The target, a ribosomal subunit interface protein from Bacteroidota (possibly one domain of it): MKVHVHPVDFTIDQKLVDFIQKKLDKLDLFYDKIIEADVHLKLENTSAKENKIVEIKVHVPGESLVVKKQFKSFEEGVDASVVPLERMLLKYKEKR

The starting design, a 64-residue minibinder: NEEMTEEEQQRFFRYEGLRALARLLAKYGERAREAAIRFYRRIMGAKSVDELREALYEILRLLQ

This is the structural model for those sequences.
């Protein structure tokens, strides 16, 4: 699927973009009519170690499936989002 | 509230794996019988969510 990565007020390298694309591409196995995904990457303004926010919106016909995670790294946040998104896609498919 | 325990996730993905297996048998019939027995044993014997997800991925690839 098309994956649009949006770092909010900072820049990221291509390796992270490629990592995200690769992880989300597997979701196509669960539903073949995914429109696209939007990934927002944010840095929380805090002194806490877990200040990396990942928000993933998977757009399907009629709705968007949204997961938001906060970890020490964006990679961990993306990894933690995959299983919830798989469950959401399987549930979405059952309603159709 | 949206956090699922390891056991709840295993039940969810075991159910989804068995559903996908039923689709495989419906699509391929007798040709899939030996593979379906192996997938069934693998699904029912799995001890982690990741093992169940791997089995599900493999079945879904065959259904494409």
């Amino acid at each position: 699927m098309k994956v649009h990565v949006h770092p909010v007020d900072f820049t990221i390298d291509q390796k992270l973009v490629d990592f995200i694309q690769k992880k989300l591409d597997k979701l196509d196995l669960f539903y073949d009519k995914i429109i696209e995904a939007d990934v927002h990457l944010k840095l929380e303004n805090t002194s806490a170690k877990e200040n990396k926010i990942v928000e993933i919106k998977v757009h399907v016909p009629g709705e968007s499936l949204v997961v938001k995670k906060q970890f020490k790294s964006f990679e961990e946040g993306v990894d933690a989002s995959v299983v919830p998104l798989e469950r959401m896609l399987l549930k979405y498919k059952e309603k159709r | 509230n949206e956090e699922m325990t390891e056991e709840e996730q295993q039940r969810f993905f075991r159910y989804e794996g068995l559903r996908a297996l039923a689709r495989l048998l419906a699509k391929y019939g007798e040709r899939a019988r030996e593979a379906a027995i192996r997938f069934y044993r693998r699904i029912m014997g799995a001890k982690s969510v990741d093992e169940l997800r791997e089995a599900l991925y493999e079945i879904l690839r065959l259904l494409q």

The site lay mostly on the target's helices, where hydrophobic Leu29, Phe30, Val83 and Leu90 sat among charged Glu86, Arg87, Lys91, Lys93 and Glu94. A target strand carrying Val67 and Lys69 ran alongside. The binder faced this surface with helices 1 and 3 and the loops at its two ends.

All structures and binding effects described here were computed, and none was measured. Each variant made substitutions in the template, the best binder so far, and was compared with it.

Arg23Leu + Leu56Val + Arg61Thr was predicted to weaken binding. In helix 1, Leu23 removed a positive charge near the target's Lys93 but found no lasting contact. In helix 3, the shorter Val56 and Thr61 only grazed the target's Phe30 and Leu29, where their predecessors had rested. The lost packing may have outweighed any relief from repulsion.

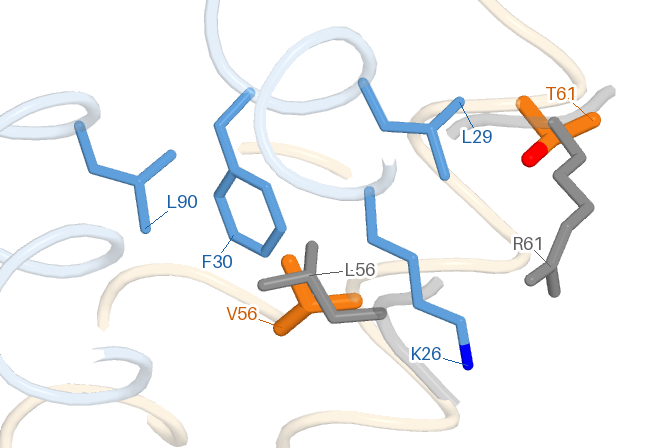
Leu56Val and Arg61Thr near target Leu29 and Phe30, with old side chains in gray, new ones in orange and target residues in blue. Dashes in these pictures mark polar contacts in a single prediction; a bond that most other predictions lack is treated as absent in the text.

With Glu16Asp, in helix 1, the modelled interaction got weaker. Asp16 still touched the target's Leu90 and no longer sat near the like-charged Glu94, so the contacts did not explain the loss.

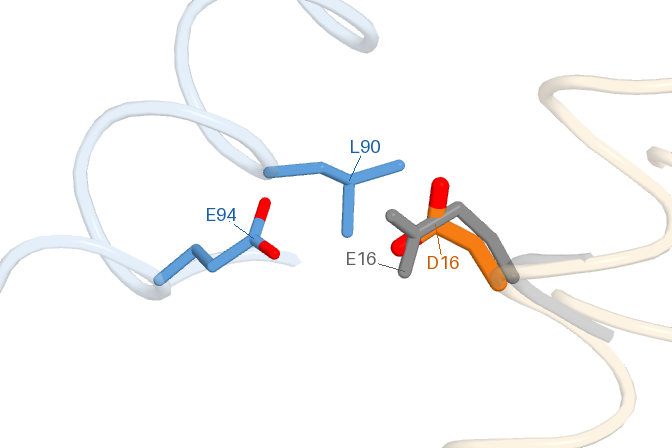
Glu16Asp beside target Leu90 and Glu94.

Gln9Asn, also in helix 1, improved the modelled interface and entered the template. Both amides hydrogen-bonded to the target's Arg87. Asparagine is one methylene shorter, so it may have given up less freedom to make that bond.

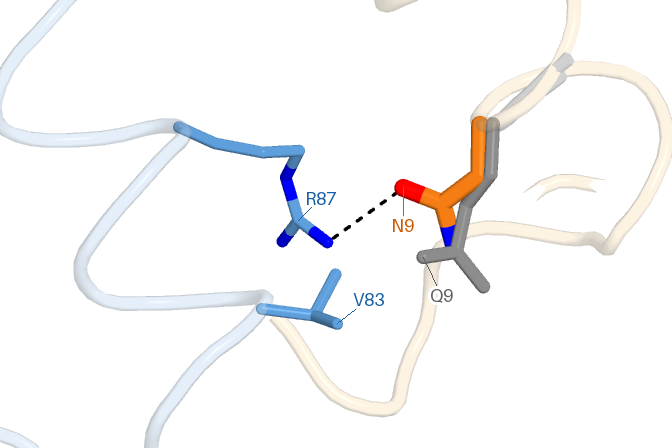
Gln9Asn with target Val83 and Arg87.

Asn9Arg + Phe12Tyr + Arg53Pro was predicted to weaken binding greatly, and the binder could not be placed reliably. In the template, Asn9 and Phe12 met the target's Arg87, while Arg53 paired with its Glu86. An arginine facing Arg87 could be repelled, and proline could distort helix 3, but these effects were not separated.

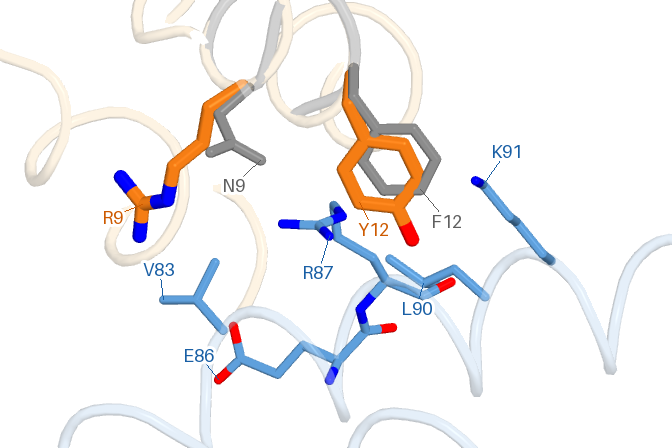
Phe12Tyr and Asn9Arg, laid onto the template's pose, near target Arg87, Leu90 and Lys91.

Met4Phe, in the N-terminal loop, made the modelled interaction stronger and was carried forward. Both side chains lay against the target's Arg87, and a flat aromatic ring may suit arginine better than a flexible methionine does. Elsewhere, the target's Glu94 lost both its salt bridge to binder Arg19 and its unfavorable closeness to binder Glu16.

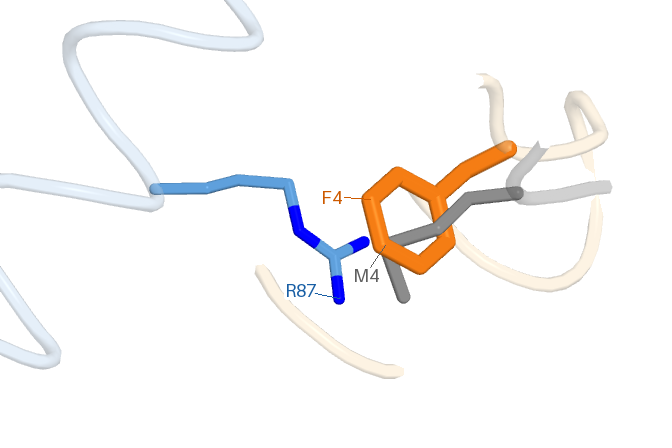
Met4Phe next to target Arg87.

With Phe4Tyr + Arg23Phe + Tyr57Leu, the modelled interface deteriorated sharply. Tyr4 stayed on the target's Arg87, and Phe23 had no stable partner. In helix 3, Leu57 kept the target's Leu29 and Phe30 but gave up tyrosine's contact with Lys26 and hydrogen bond to Glu86. The binder's Leu56 and Leu60 also lost packing, making position 57 the likeliest cause, though it was not tested alone.

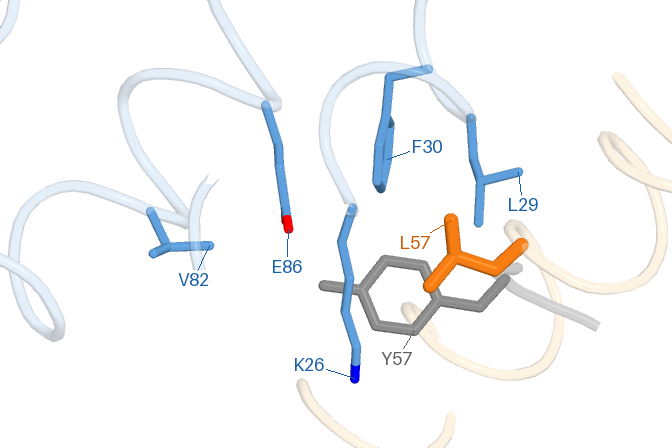
Tyr57Leu among target Lys26, Leu29, Phe30 and Glu86.

Glu3Asp left predicted binding about the same and was not kept. Glu3, in the loop, had hardly reached the target's Lys69, whereas Asp3 formed a salt bridge with it. Binder Glu16 and Arg19 also returned to the target's Glu94. Exposed charge pairs often gain little over contact with water, which may have been the case here.

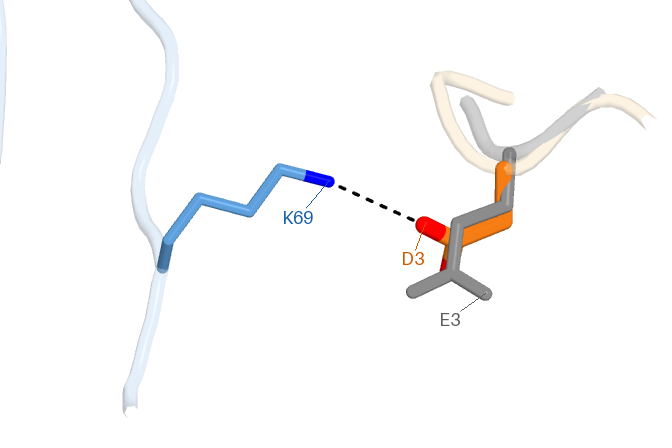
Glu3Asp beside target Lys69.

Glu2Asp + Phe39Leu + Arg42Met was predicted to strengthen binding, and all three joined the template. Glu2 had made no consistent contact, but Asp2 settled against the target's Val67 and Pro84 and formed a salt bridge with Lys69. Positions 39 and 42, in helix 2, stayed off the interface. The visible change was in the loop, although the other two substitutions could have acted through the binder's fold.

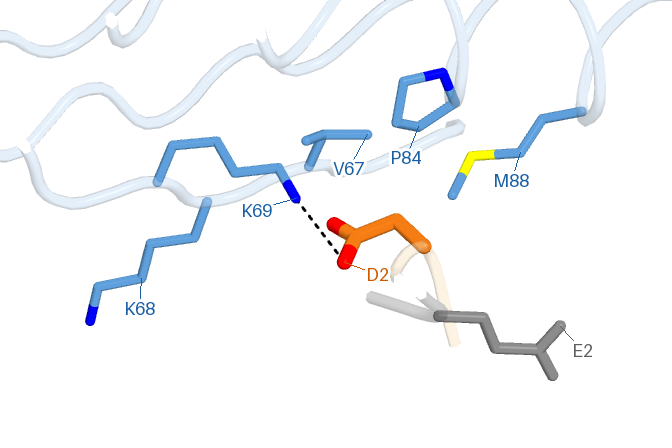
Glu2Asp with target Val67, Lys69 and Pro84.

Asp2Ile + Phe12Leu + Glu16Val weakened the modelled interaction. Ile2 lost aspartate's hold on the target, and Leu12 reached only Arg87, where phenylalanine had also covered the target's Leu90 and Lys91. Val16 stayed on Leu90, while binder Arg61 came near the target's similarly charged Lys26. Any of these changes could have contributed.

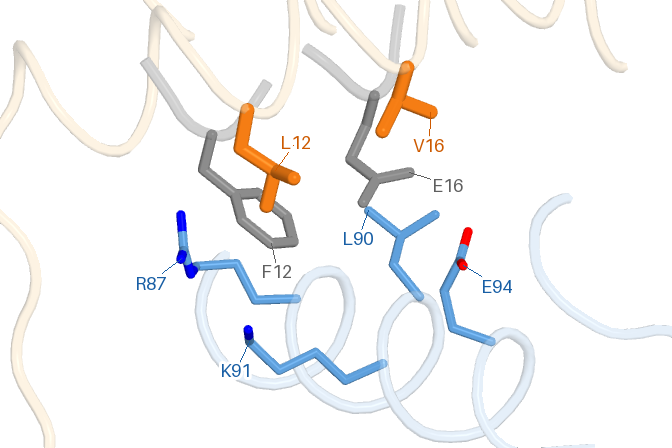
Phe12Leu and Glu16Val facing target Arg87, Leu90, Lys91 and Glu94.

Phe4Met, a return to the starting residue, was predicted to weaken binding. Methionine still lay against the target's Arg87. The ring had now been preferred in two backgrounds, suggesting that the shape of the side chain mattered beyond simply touching.

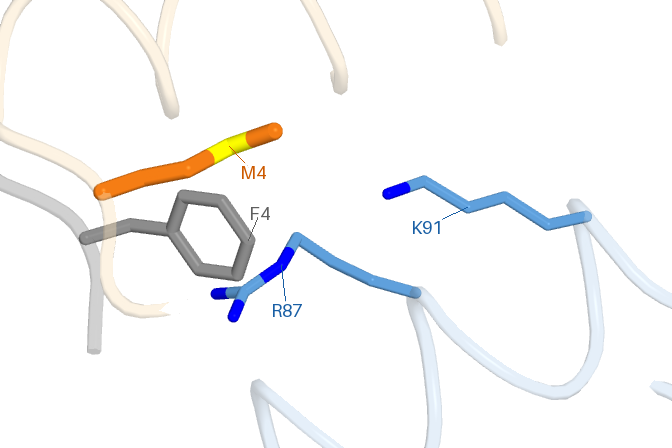
Phe4Met near target Arg87 and Lys91.

Under Asp2Tyr + Leu56Phe + Tyr57Trp, the modelled interaction got much weaker. Tyr2 only brushed the target's Lys69 and Pro84, with no salt bridge. Phe56 reached the target's Leu90 as well as Phe30, but Trp57 lost the hydrogen bond to Glu86, and binder Phe12 slipped off the target's Lys91. Extra aromatic bulk apparently could not make up for the lost polar contacts.

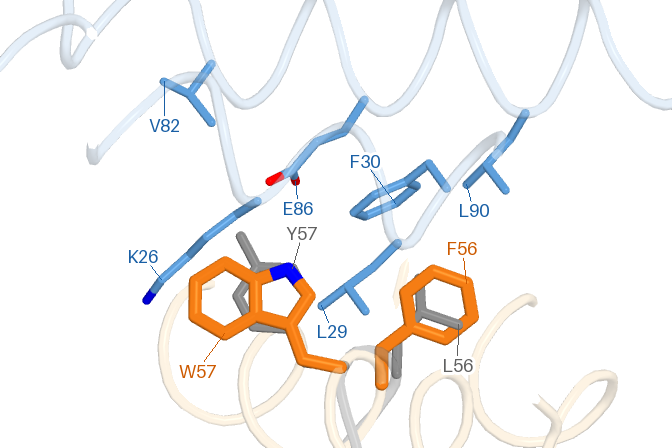
Tyr57Trp and Leu56Phe among target Leu29, Phe30, Glu86 and Leu90.

Asn9Tyr caused the modelled interface to deteriorate. The ring spread over the target's Val83, Pro84 and Arg87 but did not keep the hydrogen bond. It may also have crowded its neighbors, since binder Asp2 lost contact with Pro84 and binder Phe13 with Arg87.

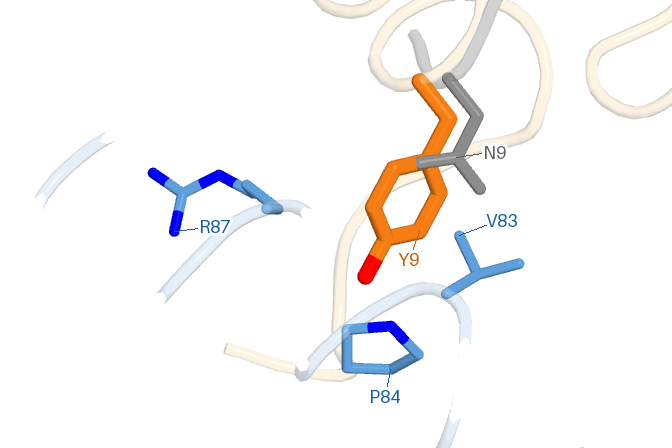
Asn9Tyr beside target Val83, Pro84 and Arg87.

Arg53Met, in helix 3, was predicted to weaken binding by a large margin. Arginine had leaned on the target's Val83 and formed a salt bridge with Glu86, while methionine turned to Phe30. New contacts from binder Glu3, Phe13 and Val49 did not compensate. This single substitution suggested that the position needed arginine's combination of reach and positive charge.

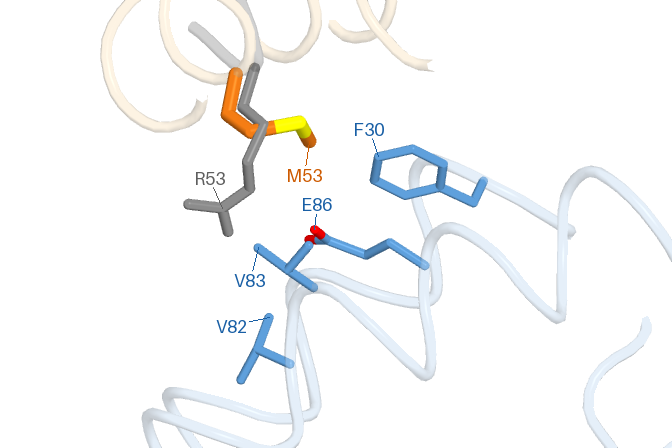
Arg53Met with target Phe30, Val83 and Glu86.

After Asp2Gln, the modelled interaction was essentially unchanged, and the template kept Asp2. Glutamine lost the target's Val67 and the salt bridge to Lys69, and only skimmed Pro84. Those contacts therefore seemed dispensable, a reason not to credit Asp2 alone for the earlier gain.

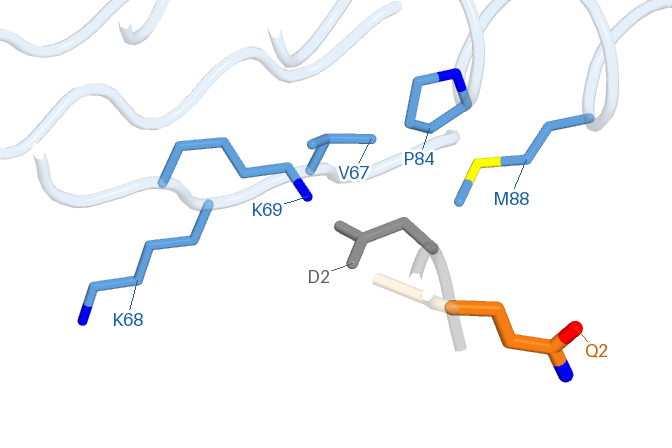
Asp2Gln near target Val67, Lys69 and Pro84.

Phe4Tyr + Asn9Asp + Leu21Val made little difference to predicted binding and was not adopted. Tyr4 stayed against the target's Arg87 and added a hydrogen bond to Lys91. Asp9 turned the hydrogen bond with Arg87 into a salt bridge, and position 21, in helix 1, remained away from the target. The new polar contacts may have been worth little, or Val21 may have offset them.

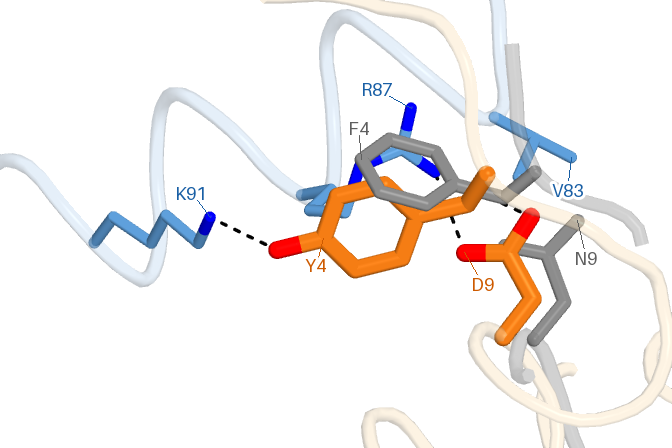
Phe4Tyr and Asn9Asp with target Val83, Arg87 and Lys91.

With Arg53Pro, the modelled interface deteriorated severely, and no trustworthy bound arrangement emerged. Proline cannot pair with the target's Glu86 as arginine had, and it lacks the backbone NH that a helix uses for hydrogen bonding. This substitution alone could have accounted for the outcome of the earlier triple variant that contained it.

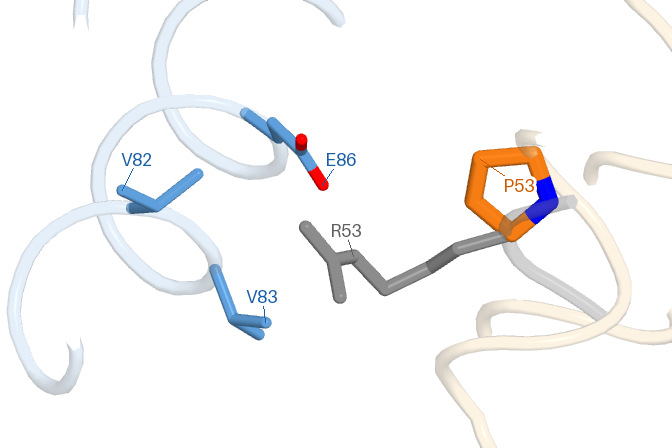
Arg53Pro, laid onto the template's pose, near target Val82, Val83 and Glu86.

The best design overall carried Glu2Asp + Met4Phe + Gln9Asn + Phe39Leu + Arg42Met. It was predicted to bind far more strongly than the start, with a confidently modelled interface.

Its sequence: NDEFTEEENQRFFRYEGLRALARLLAKYGERAREAAIRLYRMIMGAKSVDELREALYEILRLLQ

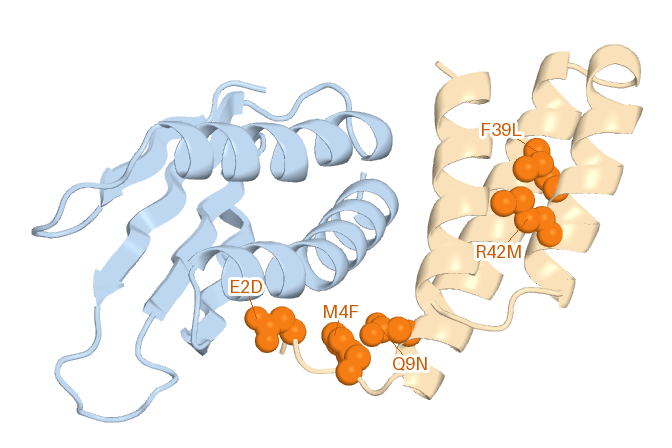
The final complex, with the target in pale blue, the binder in pale orange and side chains that differ from the start as orange spheres.

The predictions favored a binder built around the target's Glu86 and Arg87. Arg87 was best served by an aromatic ring at binder position 4 and a short polar side chain at position 9, with Phe12 and Phe13 packed alongside. Glu86 took a salt bridge from binder Arg53 and a hydrogen bond from Tyr57, while Leu56, Tyr57, Leu60 and Arg61 covered the target's Leu29 and Phe30. At binder position 16, glutamate was preferred to aspartate. The evidence was firmest for positions 4, 9, 16 and 53, which were changed singly. Positions 12, 56, 57 and 61 changed only in combinations, and 13 and 60 were never varied.

The predictions argued against replacing Arg53 with methionine or proline and against a bulky ring at position 9. They also disfavored combinations that removed Tyr57 or trimmed the side chains covering the target's hydrophobic patches. An added salt bridge to the target's Lys69 brought little predicted benefit by itself.